The target, a bacterial antibiotic biosynthesis monooxygenase: MSVTLIAKIKAKQGSEGQLEQAFHDMIKKVRAAEPGCQAYILHKANDDPTQFVWYETYADQAAFDNHRKTEHMKEMGSRIANLLDGRPQIEMLTELDRK

The starting design, a 94-residue minibinder: SELKRKVYKMLKEAGLSEKDISLILKVVEEGEKMAGEIGKKARRRAAEAERKKALKELSKALDKVADKLSPEHAKTFSFYKGAILFLIDELMKQ

This is the structural model for those sequences.
């Protein structure tokens, strides 16, 4: 059963560039090391340069669990913890259709 | 303890439930115990090796706790796991 989620992550004012760079670096690590991650797509809100939104899809629960346990996830978390404004907003989703 | 209170506040502000925070704090308490034992070591090199091994064990224990959380809370926790381990590591160096 695939796992789909969105993660809304807001940067502290002035930290949006540092947060975005950490996210770009993370995408490179996920691309290289996580074949079970089927989509790992970073967005920025058009009307709020501090608001980032991830769309993520994993092949199954095991792939999602692996993503959470990677060294690169731990490293990113440590790098960005002080850059966040408020808590990450996570929504678990069921994919109904795609083109 | 100061460490437990700091981790509690961090996770509470991140939106984790009291039940989930309690599970994570049990692992943090184990880390505090390990830090006390490491602080009694006379040789710095031996203490560093034990510290790294202990942090690896604690990381695995946190992963097992995260497997018991809702998917939403497990994802949220993954953003904080590294910071928590860093705080424990700092305690172990004292």
């Amino acid at each position: 059963m695939s796992v789909t989620l969105i993660a809304k992550i807001k940067a502290k004012q002035g930290s949006e560039g540092q947060l975005e760079q950490a996210f770009h670096d993370m995408i490179k690590k996920v691309r290289a090391a996580e074949p079970g991650c089927q989509a790992y797509i970073l967005h920025k809100a058009n009307d709020d340069p501090t608001q980032f939104v991830w769309y993520e899809t994993y092949a199954d629960q095991a792939a999602f669990d692996n993503h959470r346990k990677t060294e690169h996830m731990k490293e990113m978390g440590s790098r960005i913890a002080n850059l966040l404004d408020g808590r990450p907003q996570i929504e678990m989703l069921t994919e109904l259709d795609r083109k | 303890s100061e460490l437990k209170r700091k981790v509690y506040k961090m996770l509470k502000e991140a939106g984790l439930s009291e039940k989930d925070i309690s599970l994570i704090l049990k692992v943090v308490e184990e880390g505090e115990k390990m830090a006390g034992e490491i602080g009694k070591k006379a040789r710095r090199r031996a203490a560093e090796a034990e510290r790294k091994k202990a942090l690896k064990e604690l990381s695995k224990a946190l992963d097992k706790v995260a497997d018991k959380l809702s998917p939403e809370h497990a994802k949220t926790f993954s953003f904080y796991k590294g910071a928590i381990l860093f705080l424990i590591d700092e305690l172990m160096k004292q």

The site lay where the target's strands met its helices. It offered a hydrophobic pocket lined by I9, M73, M76, I80 and P88, with the basic residues R68, K69 and K74 alongside. The binder laid its fourth helix across this surface, putting F79 in the pocket and pairing K75 with the target's E56, while its third helix brought D63 and D67 up to the basic edge. Nothing was measured in a lab: every structure and outcome here was computed. Each variant was built on the running best binder, initially the starting design.

The first variant changed F to Y at position 79, where the phenylalanine touched all five pocket residues. Owing to this substitution, the predicted complex weakened sharply. No reliable pose emerged, perhaps because a hydroxyl is costly to bury among nonpolar side chains.

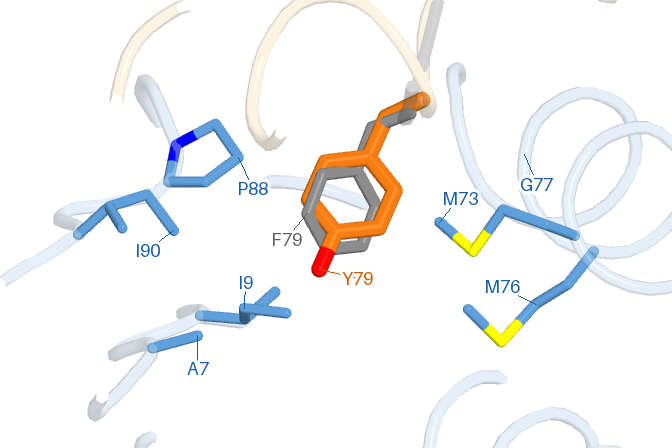
F to Y at 79 on the earlier pose, with the old side chain gray, the new one orange and target residues, including I9, M73 and P88, blue. Here and below, any dashes link polar atoms that lie close in one sampled model; a bond that most other predictions lack is treated as absent in the text.

Next came A to G at position 61, a third-helix residue with no steady target contact. With glycine there, the binder was expected to bind far less tightly. It could not be placed with confidence, possibly because flexible glycine loosened this stretch of helix.

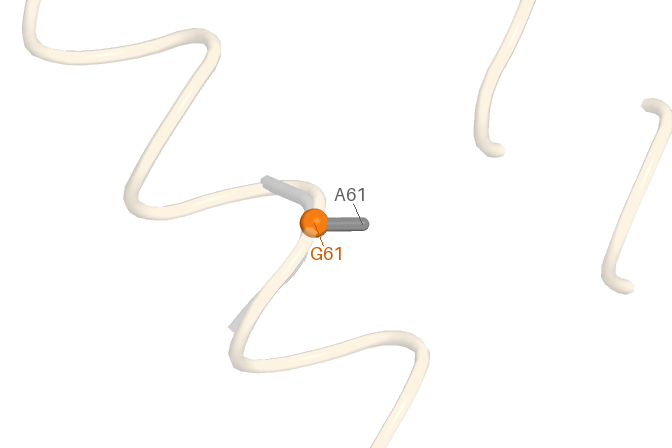
A to G at 61 on the earlier pose, with no target residue nearby.

L to M at position 69 altered the binder's loop before the fourth helix, where leucine had no lasting contact with the target. The computed verdict was stabilizing for binding, and this became the running best. Methionine made no steady contact either, so the contacts did not explain the gain.

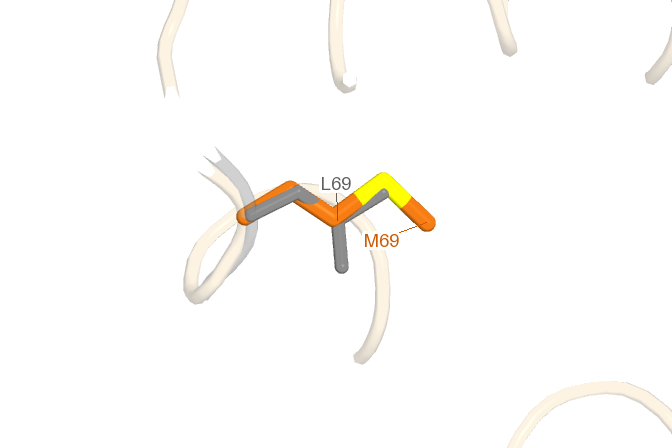
L to M at 69, with no target residue close enough to draw.

The next variant paired E to W at position 13 with D to I at position 67. E13, in the first helix, grazed the target's R87, while D67 formed salt bridges with the target's R68 and K69. Should both be made, the prediction ran, recognition would deteriorate badly. No dependable pose remained. Losing the salt bridges was a plausible cause, though the bulky tryptophan could have contributed.

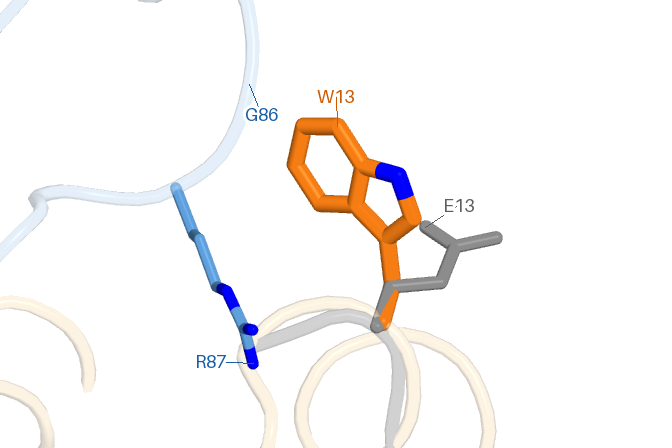
E to W at 13 on the earlier pose, beside target G86 and R87.

F to Y at position 79 was then tried on the binder carrying M69, whose phenylalanine still filled the pocket. Bearing this substitution, the binder was predicted to bind much less strongly. Its placement was again uncertain, suggesting that the altered loop did not offset the cost of the hydroxyl.

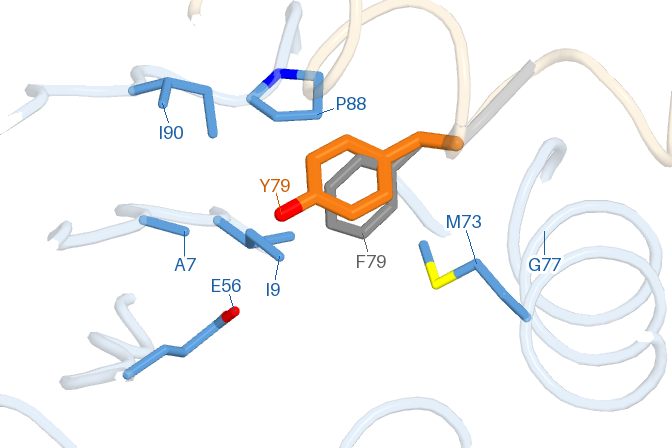
F to Y at 79 on the earlier pose, near target I9, E56, M73 and P88.

One residue along, Y to K at position 80 replaced a ring that rested against the target's P88. Per the model, this probably lowered affinity a great deal, and no convincing pose was found. Aromatic rings stack well on proline, and lysine may have lost that fit while bringing positive charge near the target's R87.

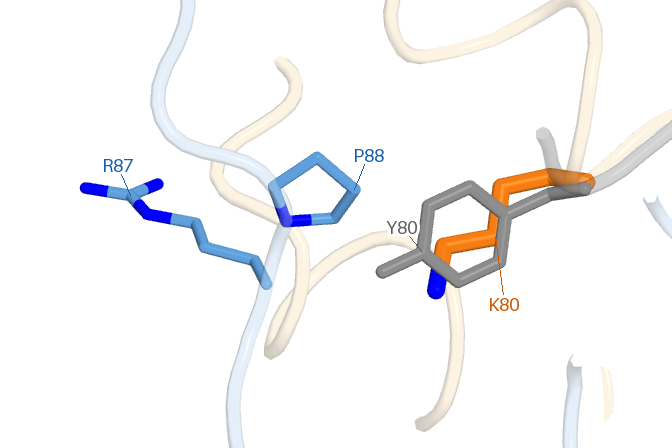
Y to K at 80 on the earlier pose, beside target R87 and P88.

E to R at position 13 came together with P to D at position 71. The glutamate brushed the target's R87, and the proline, early in the fourth helix, leaned on the target's M92. Owing to the pair, the modelled complex weakened greatly and had no trustworthy arrangement. Aspartate may have suited methionine poorly, or the arginines may have repelled each other, but neither change was tested alone.

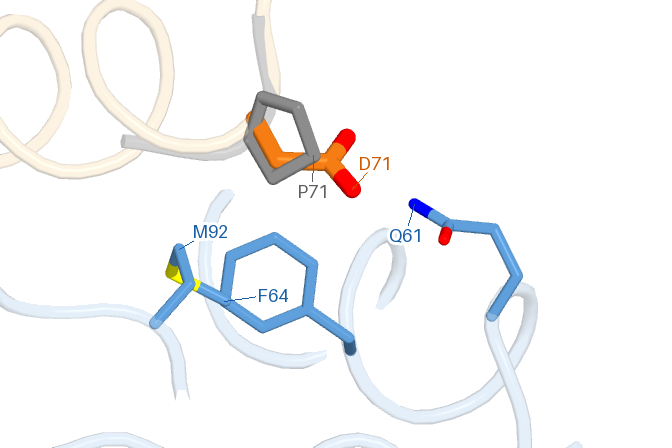
P to D at 71 on the earlier pose, with target Q61, F64 and M92.

Another variant combined D to I at position 63 with A to L at position 74, whose original side chains touched the target's K69 and R68, respectively. With both substitutions, the binder was expected to bind much more loosely. It found no reliable position. Removing an acid from the basic edge or crowding a small residue's space could each have been responsible.

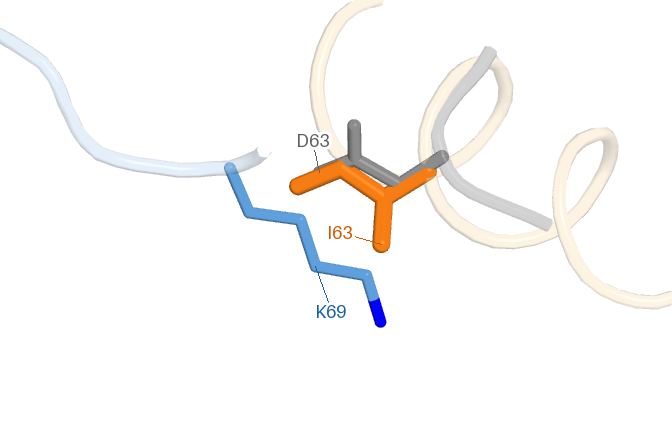
D to I at 63 on the earlier pose, beside target K69.

F to Y at position 79 was next combined with K to E at position 81. The phenylalanine occupied the pocket, and the lysine only skimmed the target's K69. The prediction judged the pair stabilizing for binding, and both joined M69 in the running best.

Y79 touched the target's I9, M73, M76 and P88, though not I80. E81 formed a salt bridge with the target's K74, which also gained a salt bridge from binder D63 and a hydrogen bond from binder S59. Binder G82 lost its backbone hydrogen bond to target S78. Since tyrosine alone had fared badly on the same background, E81 made the difference, probably by anchoring K74. Whether tyrosine beat phenylalanine once E81 was present went untested.

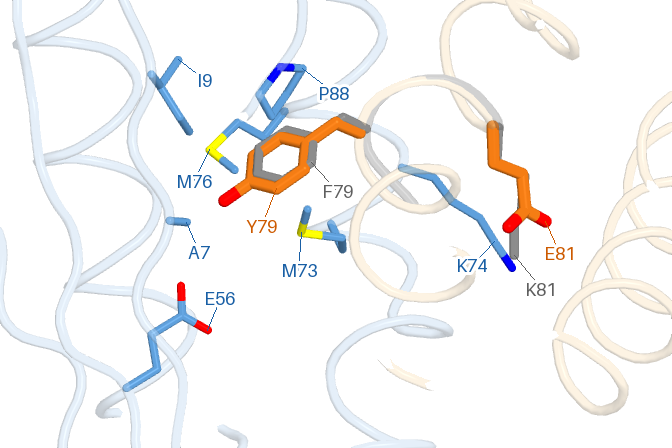
F to Y at 79 and K to E at 81, with target residues including I9, M73, K74 and P88.

I to E at position 38 changed a second-helix residue that had no steady hold on the target. Were it made, recognition was predicted to continue about unaltered, so it was not kept. The glutamate stayed off the interface, and binder D67 no longer sat close to the like-charged target D65, with no evident benefit.

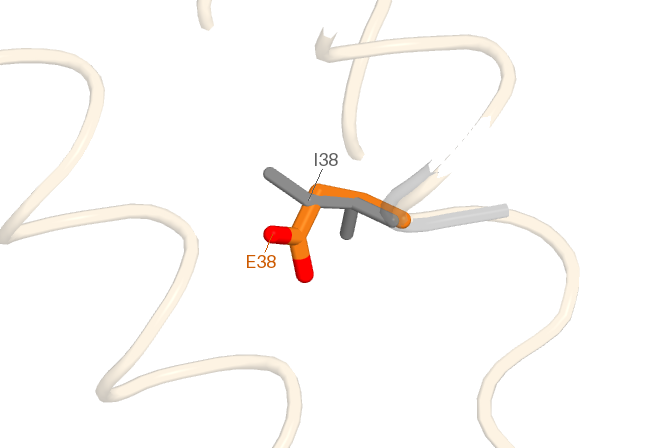
I to E at 38, with no target residue nearby.

K to R at position 4 exchanged basic residues in the first helix, outside the interface. Bearing arginine, the binder bound with much the same predicted strength, and lysine stayed. The substitution preserved the charge and added no contact, which likely explained the result.

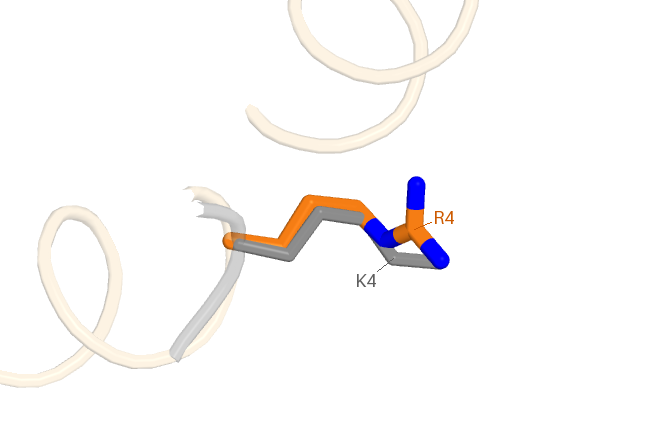
K to R at 4, with no target residue in view.

E to L at position 30 removed a second-helix charge that had no regular partner on the target. Per the model, this probably did little to affinity, and it was set aside. Leucine found no partner either.

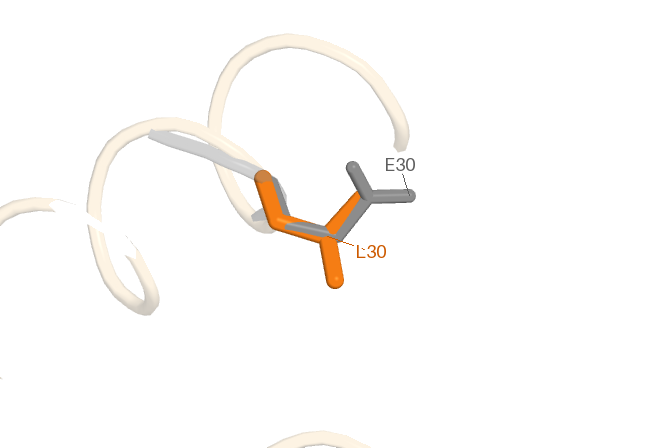
E to L at 30, with no target residue close by.

K to E at position 53 and H to S at position 73 altered the third and fourth helices, at residues without steady target contacts. The computed complex held about as before, and neither was carried forward. Both new residues stayed off the target. Binder E72 and T76 picked up contacts with target M92 and P88, respectively, apparently for little net gain.

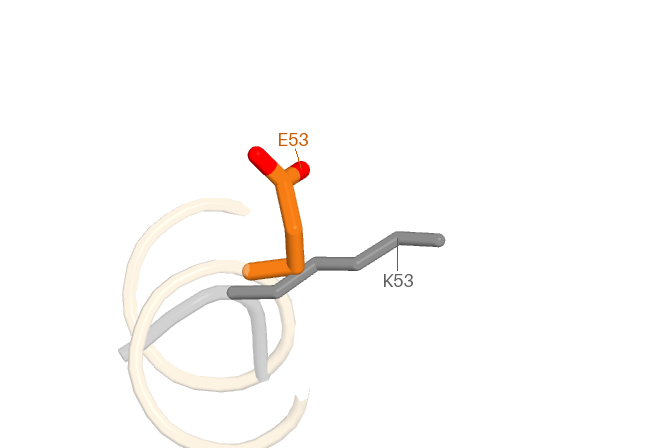
K to E at 53, with no target residue near enough to show.

Y to H at position 79 replaced the ring lying against the target's I9, M73, M76 and P88. With histidine, the binder was expected to bind less tightly, so tyrosine stayed. Histidine lost M76 while keeping the other three, suggesting that a smaller, more polar ring filled the pocket less well.

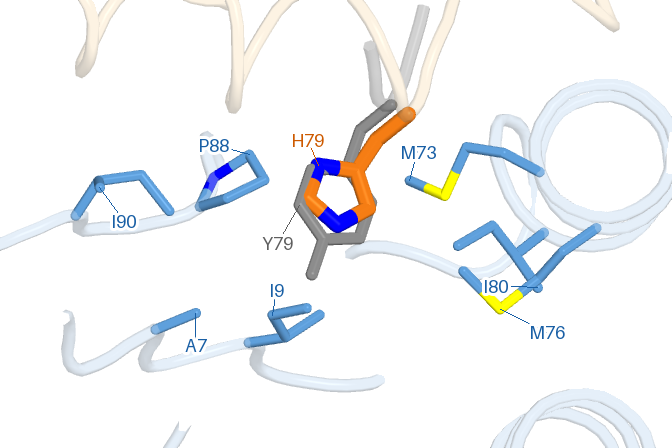
Y to H at 79, among target residues including I9, M73, M76 and P88.

A to G at position 47 trimmed a third-helix residue that made no persistent target contact. The computed verdict was strongly stabilizing for binding, and G47 entered the running best. Glycine made no such contact either, leaving the gain unexplained. A subtle adjustment of the fold was one possibility.

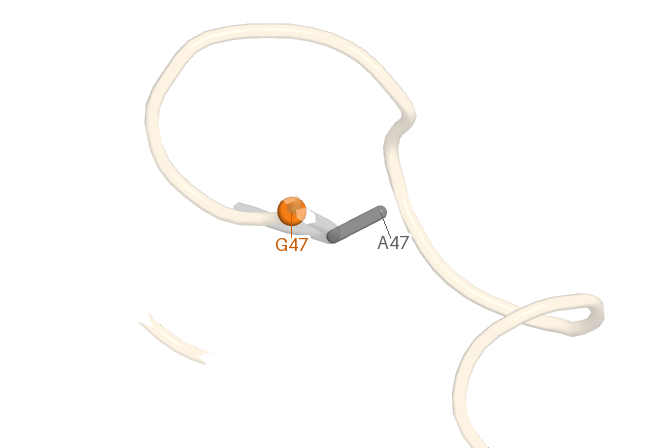
A to G at 47, with no target residue nearby.

A to D at position 74 was paired with Y to T at position 79. The alanine sat against the target's R68, and the tyrosine by now reached all five pocket residues. Should both be made, recognition was forecast to deteriorate severely. No credible pose emerged. Threonine was probably too small for the pocket, although the aspartate's share could not be separated.

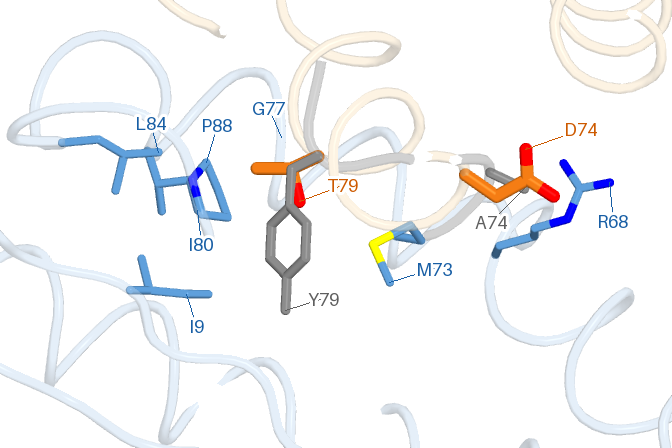
Y to T at 79 and A to D at 74 on the earlier pose, near target I9, R68, M73 and P88.

K to T at position 56 changed another third-helix residue lacking a steady target contact. Bearing threonine, the binder had roughly unchanged predicted strength, and the running best stood. Threonine did not engage the target either.

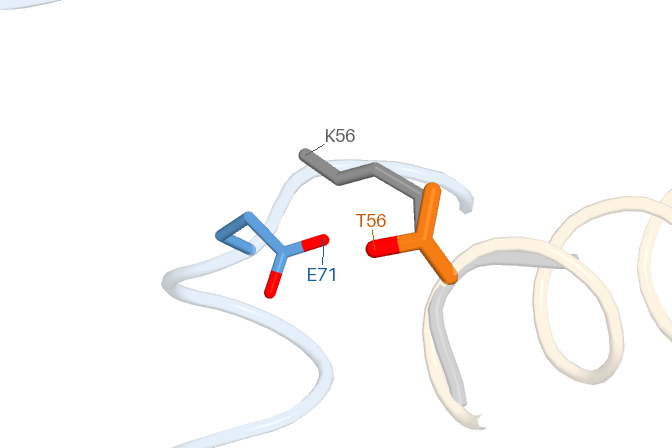
K to T at 56, near target E71.

E to K at position 13 came with A to S at position 74. The glutamate lightly touched the target's R87, and the alanine met the target's R68. Per the model, the pair probably left affinity about the same, and it was not adopted. Both contacts persisted, while binder E72 gained contact with target M92 and binder A14 lost a backbone hydrogen bond to R87. Serine was presumably small enough to fit.

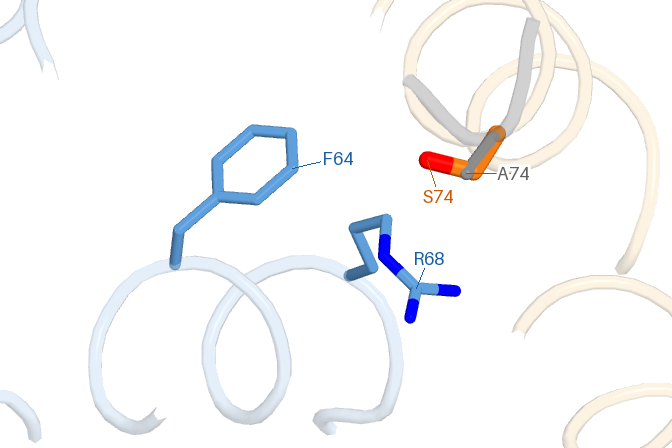
A to S at 74, beside target F64 and R68.

The overall best design was predicted to bind far better than the start. It carried A to G at 47, L to M at 69, F to Y at 79 and K to E at 81.

Its sequence: SELKRKVYKMLKEAGLSEKDISLILKVVEEGEKMAGEIGKKARRRAGEAERKKALKELSKALDKVADKMSPEHAKTFSYYEGAILFLIDELMKQ

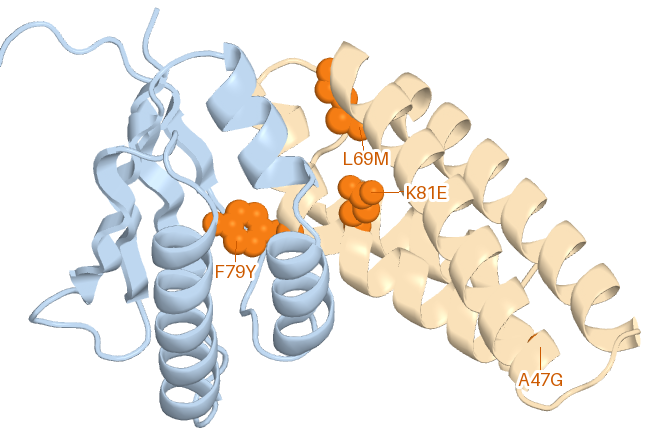
The final complex, with the target pale blue, the binder pale orange and the substituted side chains as orange spheres.

For this target, the predictions favored a large aromatic residue at binder position 79 to fill the pocket, with tyrosine succeeding only alongside E81, and another ring at 80 against the target's P88. They favored acids at binder positions 63, 67 and 81, facing the target's R68, K69 and K74, supported by a hydrogen bond from binder S59. The best design also kept a small residue at 74, proline at 71 against target M92, and the never-varied K75 paired with target E56.

The predictions argued against a smaller polar residue at 79, lysine at 80 and glycine at 61. Less certainly, because these came in pairs, they disfavored hydrophobic replacements for the acids, aspartate at 71, and leucine or aspartate at 74. They also favored M69 and G47 outside the binder's interface, where position mattered: the same alanine-to-glycine substitution hurt at one point on the third helix and helped at another.